# Reading a Minibinder's Interface with a MaoC-like Protein

A leucine projects from a strand of our target, a bacterial MaoC-like domain-containing protein, and several side chains of a 69-residue minibinder gather around it. We examine this site one mutation at a time, comparing each design with the template, meaning the best design so far. No experiment stands behind what follows: structures and binding outcomes alike are computed predictions.

Target sequence: MPEYISLPITRTHLVRYAGASGDFNPLHHDQTFANTIGLQNVIAHGMFIMAIAGEAITSWIGNKNIKKFHSRFLAKTEPVDWDNFENTKDRATIVVKGKVIRLFVENGEKLFECKIVAENLLGSKKLSGSFIAVVTGEPPRDVNE

Starting binder: GPFNITLDPENPGNKVTVDWDDVERQLDALPTRAEKLAYARDMVAELKKRGATEDLADVLEYVLNILIQ

Computed backbone of the complex, before any changes:
């Protein structure tokens, strides 16, 4: 699959996601809380990383064709630091990679299965999983910017 | 990594091995979209010649068109 690359994750992204999801756990925005529980920094919501993986899948197969999606979180993702963007952007930038592992027909449906991995630009794996897609026409053009 | 594709569910011994990393490398080496699409058509035609069903050929074509973007 074409590689899908996110923007570097910011604390502002996490604040917006907290509002949209209703997940206001201070671990995602309060540095002193994060330190209290033994973390060096706030971390992105695991579901925010899953949303990035979902954007990658949509860029490949469109908005209607996911039959199944399974994922597992593997590691925490730290956002960029505002005052140290150049040294922290790569830890916070997610690349989603997909590999086709099966082409098949089942119950009259034309299907393929794709294994996915989301990792930062430092090679740290953040999420792995798979999806099954329904073939219903021409694939969408790449809309990843 | 390479994967086995069953070309026809009613003939499960008829399989083909596809290395998607190699397919992507070959597509990337082709300078034009027209040449990439010709590669995809030739690959689909070869699998049909080897006994792929029309439905499986449609899935293969769909996947190859994603890779060509």
């Amino acid at each position: 699959m074409p590689e899908y690359i996110s923007l570097p994750i910011t604390r502002t992204h996490l604040v917006r996601y907290a509002g949209a999801s209703g997940d206001f756990n201070p671990l995602h925005h309060d540095q002193t809380f994060a330190n209290t529980i033994g973390l060096q920094n706030v971390i992105a919501h695991g579901m925010f990383i899953m949303a990035i993986a979902g954007e990658a899948i949509t860029s490949w197969i469109g908005n209607k064709n996911i039959k199944k999606f399974h994922s597992r979180f593997l590691a925490k993702t730290e956002p960029v630091d505002w005052d140290n963007f150049e040294n922290t952007k790569d830890r916070a930038t997610i690349v989603v990679k997909g590999k086709v592992i099966r082409l098949f027909v089942e119950n009259g449906e034309k299907l393929f299965e794709c294994k996915i991995v989301a990792e930062n630009l430092l090679g740290s794996k953040k999420l792995s999983g798979s999806f099954i897609a329904v073939v219903t026409g021409e694939p969408p053009r790449d809309v990843n910017e | 990594g390479p994967f086995n594709i069953t070309l026809d569910p009613e003939n499960p011994g008829n399989k083909v091995t596809v290395d998607w990393d190699d397919v992507e490398r070959q597509l990337d080496a082709l300078p034009t979209r027209a040449e990439k699409l010709a590669y995809a058509r030739d690959m689909v035609a070869e699998l049909k010649k080897r006994g792929a069903t029309e439905d499986l050929a449609d899935v293969l074509e769909y996947v190859l068109n994603i890779l060509i973007q």

That leucine is target L103. Binder helix 3 lies across it and target K110, F112 and V135, reaching target M1 and P139 with its far end. From helix 1, binder W20 rests against target V100 and L103, while binder D21 forms a salt bridge with target K99. All mutations are in the binder.

## Helix 3 and its surroundings

Problem: Would you expect N65L to loosen this binder's hold on the target?

Solution: No, the predicted hold is about the same. Binder N65, on helix 3, leans on target P139, and leucine does likewise. The amide appears dispensable, but replacing it gains nothing, so the starting binder remains the template.

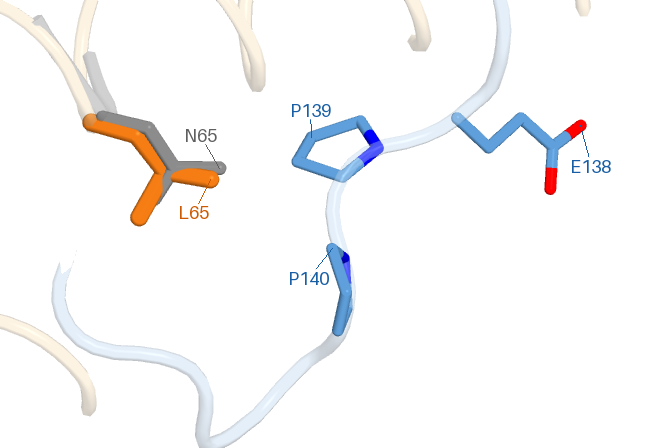
N65L near target E138, P139 and P140, with the old side chain in gray, the new one in orange and target residues in blue. In every panel, a dashed line is a polar contact in that particular model; a bond that most other predictions lack is treated as absent in the text.

Problem: How would D58N change the interaction with the target?

Solution: It is predicted to weaken it greatly. Binder D58, on helix 3, forms a salt bridge with target K110, and with asparagine the binder cannot be placed reliably. The two side chains are similar in shape, which points to the lost charge as the cause.

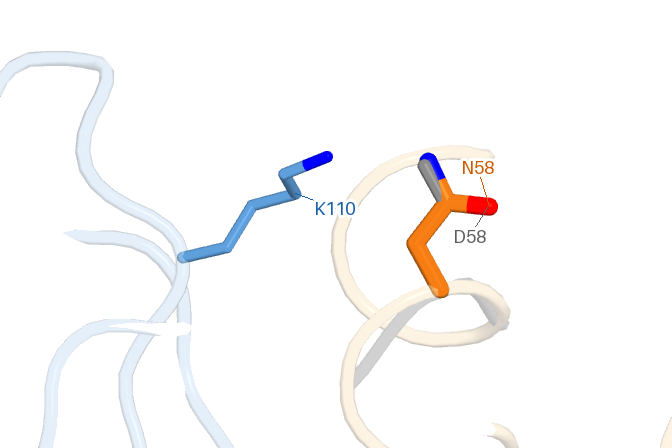
D58N laid onto the template's pose, beside target K110.

Problem: Pick the right word for the R33K design's binding: stronger or weaker?

Solution: Neither; the predictions are about equal. This helix 2 position makes no lasting target contact with either positively charged side chain. The template keeps R33.

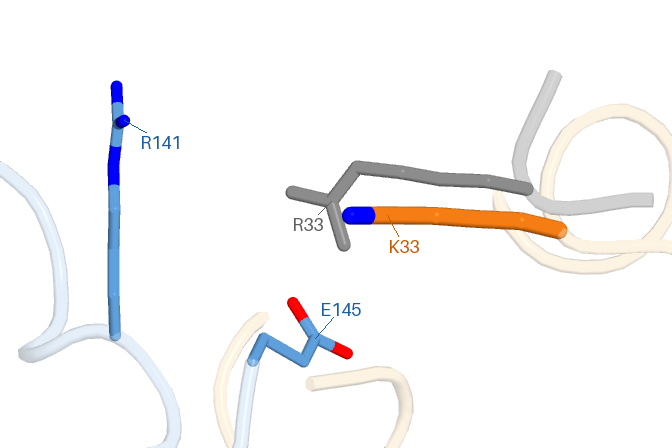
R33K, shown with target R141 and E145.

Problem: Does V63N cost us anything in binding to the target?

Solution: Yes, much of the predicted binding is lost. Binder V63, on helix 3, sits against target F112, whereas the asparagine design has no dependable arrangement on the target. A polar amide probably gives up water here without finding hydrogen-bond partners in return.

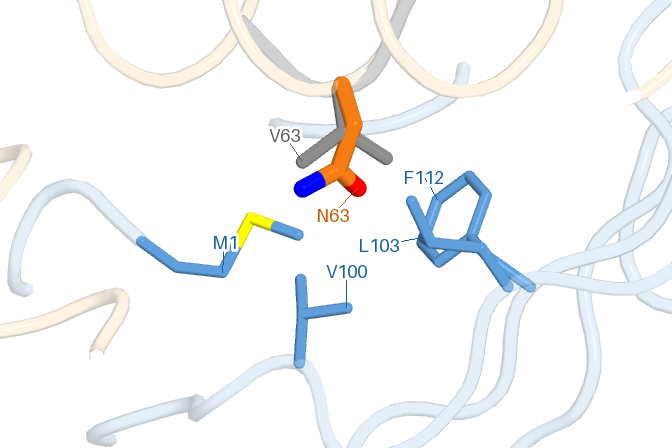
V63N laid onto the template's pose, among target M1, V100, L103 and F112.

Problem: Is this binder improved by Q69M?

Solution: It appears not; modelled binding hardly changes. The binder's terminal Q69 has no steady partner, and methionine only grazes target S59, W60 and P140. Such a light touch presumably buries little surface, and the template stays as it is.

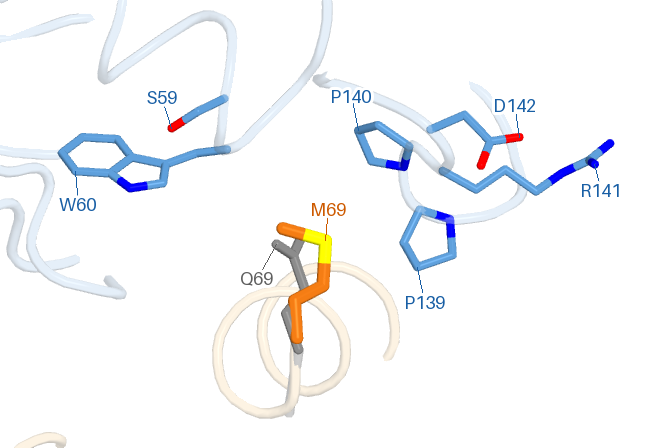
Q69M with target S59, W60 and P139 through D142.

## Opposite target L103 and K110

Problem: Would you expect L60I to loosen the binder's hold?

Solution: Yes, the predicted hold loosens. Binder L60, on helix 3, presses on target L103, and isoleucine leaves the binding geometry uncertain. Both are hydrophobic and equal in size, but isoleucine branches next to the backbone, which may crowd this spot and suits a helix less well.

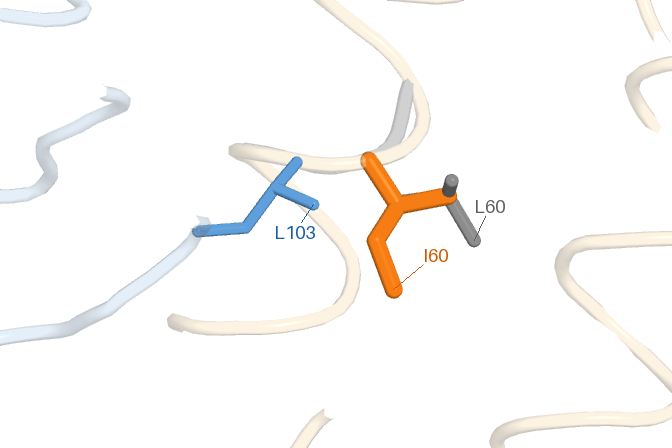
L60I beside target L103.

Problem: How would L60E change the interaction?

Solution: It would weaken it sharply, by the prediction. No trustworthy contact replaces the one with target L103. Glutamate likely brings a charge into nonpolar surroundings, where shedding its water is costly.

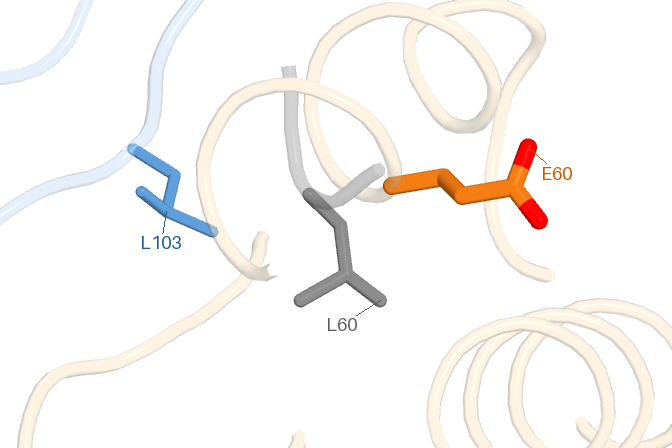
L60E laid onto the template's pose, next to target L103.

Problem: Which word fits the D58E design's binding: stronger or weaker?

Solution: Weaker, as computed. Glutamate keeps the charge that binder D58 offers target K110, yet the complex is no longer well defined. The loss is smaller than with asparagine, suggesting that charge matters and that aspartate's shorter reach positions it better.

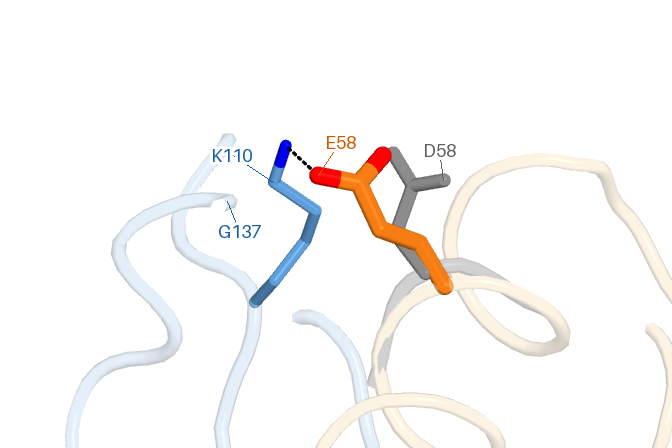
D58E with target K110 and G137.

Problem: Does D55T cost us any binding?

Solution: Yes, the predicted cost is large. Binder D55, early in helix 3, lies against target K110, while the threonine design finds no convincing placement. Threonine removes a negative charge near that lysine and adds a branch beside the backbone, and either could be responsible.

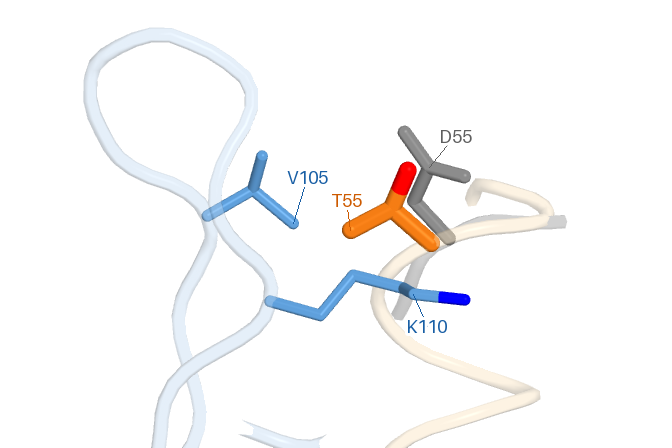
D55T laid onto the template's pose, with target V105 and K110.

## Around target F112 and M1

Problem: Is the binder improved by I66M?

Solution: It appears not; predicted binding is far worse. Binder I66, late in helix 3, touches target M1 and F112, and with methionine the docking becomes unreliable. Hydrophobicity alone seems insufficient: a long, flexible chain may not reproduce isoleucine's compact fit.

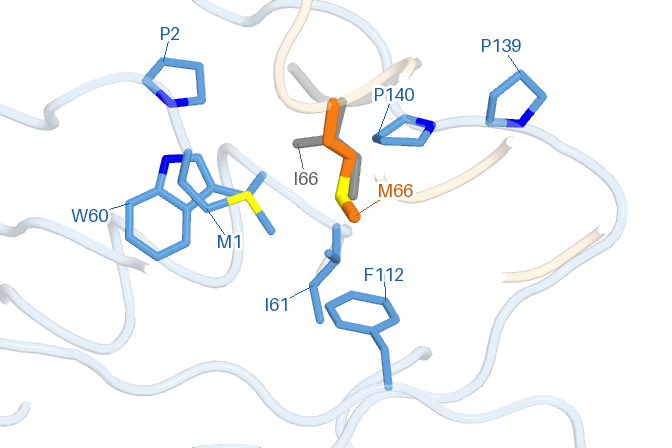
I66M among target M1, P2, W60, I61, F112, P139 and P140.

Problem: Would you expect V63M to loosen the hold on the target?

Solution: Yes, the modelled hold loosens. Valine's contact with target F112 gives way to an uncertain interface. Methionine does less harm than asparagine, plausibly because it stays nonpolar, but it may be too long for the space.

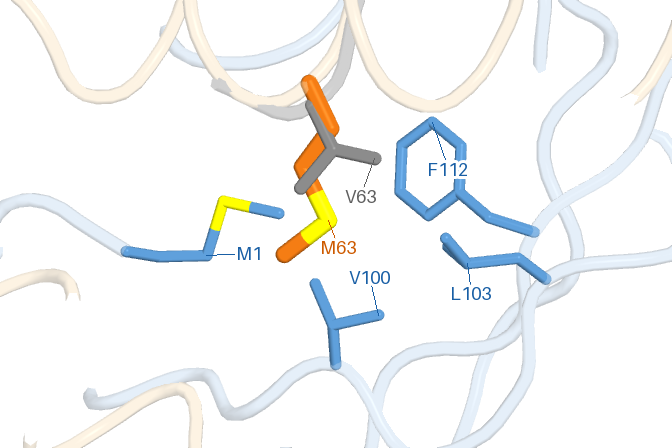
V63M laid onto the template's pose, with target M1, V100, L103 and F112.

Problem: How would I66E change the interaction with the target?

Solution: It is expected to weaken it severely. A carboxylate replaces the hydrocarbon that meets target M1 and F112, and no clear binding mode emerges. Those nonpolar side chains probably offer a charge little compensation for leaving water.

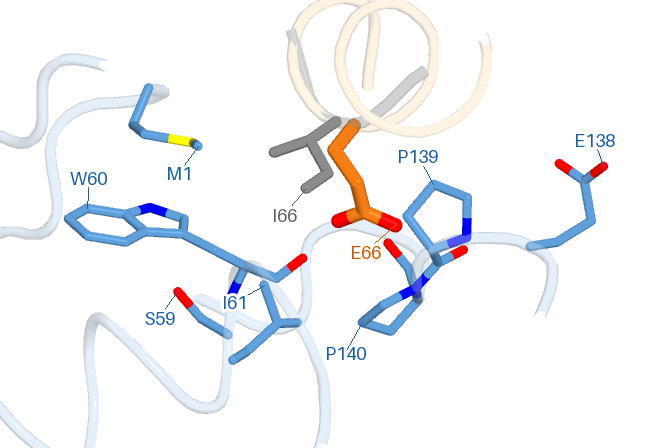
I66E laid onto the template's pose, near target M1, S59 through I61 and E138 through P140.

## Along the face of helix 3

Problem: Pick the word for binding after D55E: stronger or weaker?

Solution: Neither; it is computed to be about equal. Glutamate rests against target K110 just as aspartate does. Binder position 55 thus seems more forgiving of length than position 58, though the template retains D55.

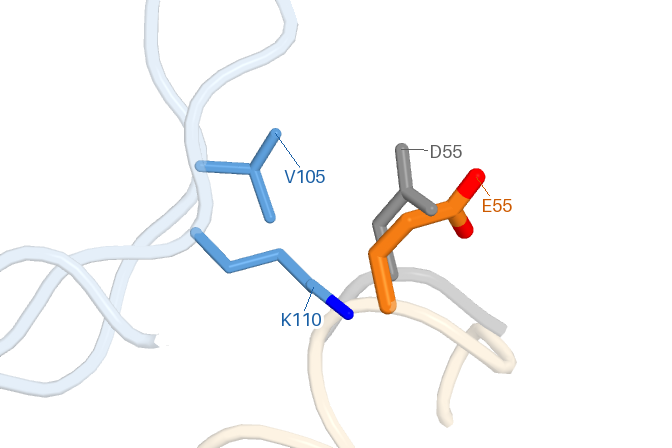
D55E beside target V105 and K110.

Problem: Does V59Q cost us anything in binding?

Solution: Yes, predicted binding falls steeply. Binder V59 nestles among target L103, K110, F112 and V135, and the glutamine design cannot be positioned with confidence. A longer, polar side chain likely fits neither the space nor the chemistry at the middle of the interface.

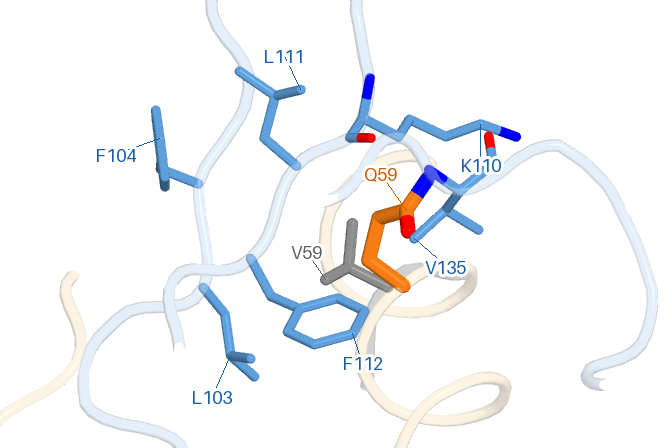
V59Q laid onto the template's pose, among target L103, F104, K110, L111, F112 and V135.

Problem: Is this binder improved by I66Y?

Solution: It appears not; computed binding worsens greatly. Isoleucine's fit against target M1 and F112 has no reliable counterpart with tyrosine, whose ring may be too bulky. With flexible, charged and aromatic replacements all faring badly, this position seems to select for shape as well as hydrophobicity.

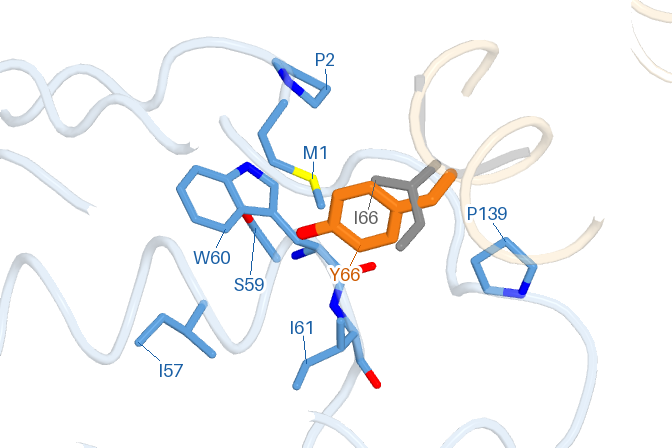
I66Y laid onto the template's pose, with target M1, P2, I57, S59, W60, I61 and P139.

Problem: Would you expect D55V to loosen the binder's hold?

Solution: Yes, the predicted hold is far looser. Aspartate lies against target K110, but valine leaves the binder's placement unresolved. Valine and threonine are both uncharged and branched at the beta carbon, while the tolerated glutamate is neither, so we cannot separate charge from helix preference.

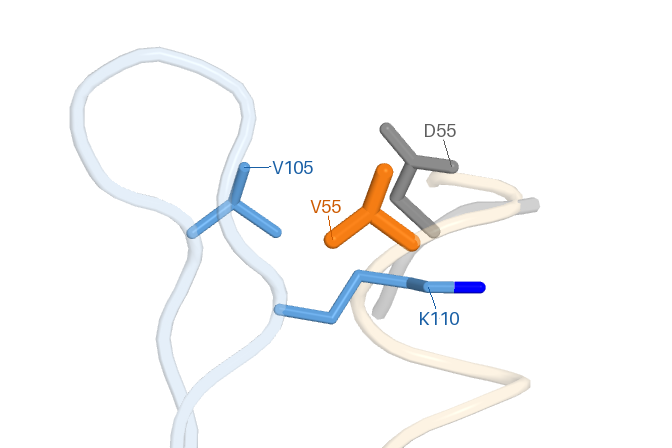
D55V laid onto the template's pose, beside target V105 and K110.

Problem: How would Y62D change the interaction?

Solution: It is predicted to weaken it. Binder Y62 spreads over target F112, V135 and G137 through P139, whereas aspartate yields no firm picture of the complex. The small acid presumably covers less surface and may be repelled by target E138. The starting binder is still the template.

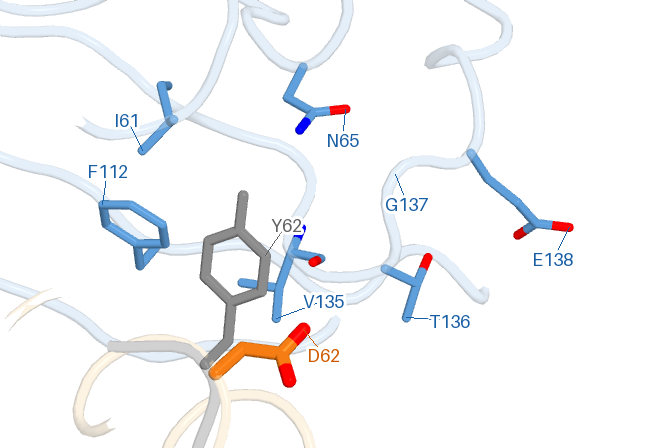
Y62D with target I61, N65, F112 and V135 through E138.

## The target strand around L103

Problem: Pick the right word for the L60A design's binding: stronger or weaker?

Solution: Stronger, by a wide predicted margin, and this design becomes the template. Where leucine presses on target L103, alanine only brushes it, and binder L56 gains a contact with target F104.

A small, helix-friendly side chain may let helix 3 settle better against the strand. That reading also fits the losses with isoleucine and glutamate, since one keeps the bulk and adds a branch near the backbone, and the other brings a charge. A residue can touch the target and still be in its neighbors' way.

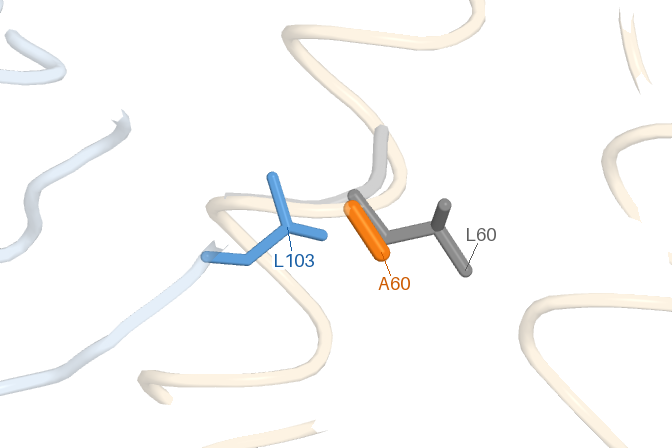
L60A beside target L103.

Problem: Does K15E, added to the L60A template, cost us anything in binding?

Solution: No, it gains predicted binding, and the mutation is kept. In the template, binder K15 sits in a loop, touching target F104 but holding its positive charge close to target R102. Glutamate preserves the F104 contact, lies against R102 and forms a salt bridge with it. Turning repulsion into attraction probably explains the gain, which comes even though binder Y62 loses a contact it makes with target P140 in the L60A template.

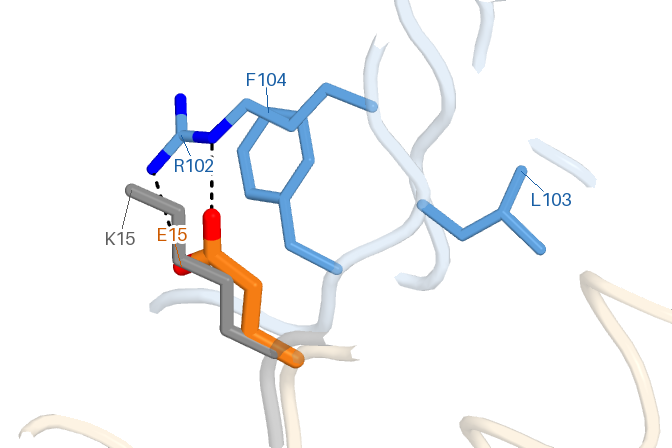
K15E with target R102, L103 and F104.

## The whole interface

The best design is K15E/L60A, predicted to bind far better than the start, with a confidently modelled interface.

Final binder: GPFNITLDPENPGNEVTVDWDDVERQLDALPTRAEKLAYARDMVAELKKRGATEDLADVAEYVLNILIQ

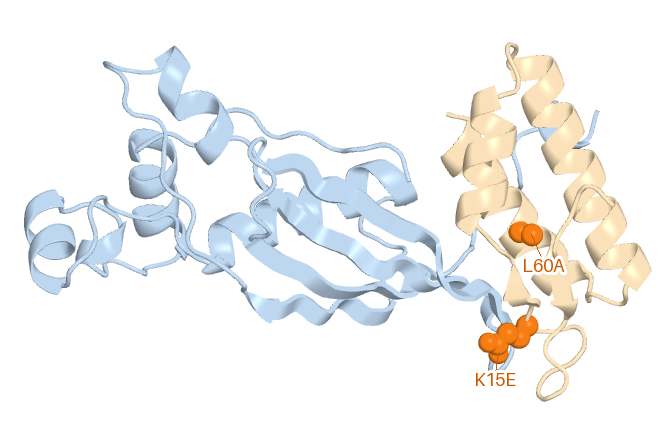
The whole final complex, with the target in pale blue, the binder in pale orange and the K15E/L60A side chains as orange spheres.

What does this target want from a binder? The predictions favor a closely fitted nonpolar center. Binder V59 and V63 meet target L103 and F112, binder L56 covers target L103 and F104, and binder I66 and L67 reach target M1. Aromatic rings flank them, with binder W20 on target V100 and L103, and binder Y62 on target F112 and V135. Alongside, binder N14 and V16 form backbone hydrogen bonds with target V105 and L103, respectively. Of these binder positions, only 59, 62, 63 and 66 are tested by mutation.

At the rim, the predictions favor acids facing the target's basic residues: binder E15 for target R102, the untested binder D21 for target K99, and binder D58 for target K110, supported by aspartate or glutamate at binder position 55. At binder position 60, they favor a small alanine over leucine, isoleucine or glutamate.

They disfavor binders with lysine at 15, threonine or valine at 55, a neutral amide or longer acid at 58, or a small acid in place of the ring at 62. In the center, they favor keeping compact, branched hydrocarbons at 59, 63 and 66, where every polar, longer or bulkier replacement tried lowers predicted binding.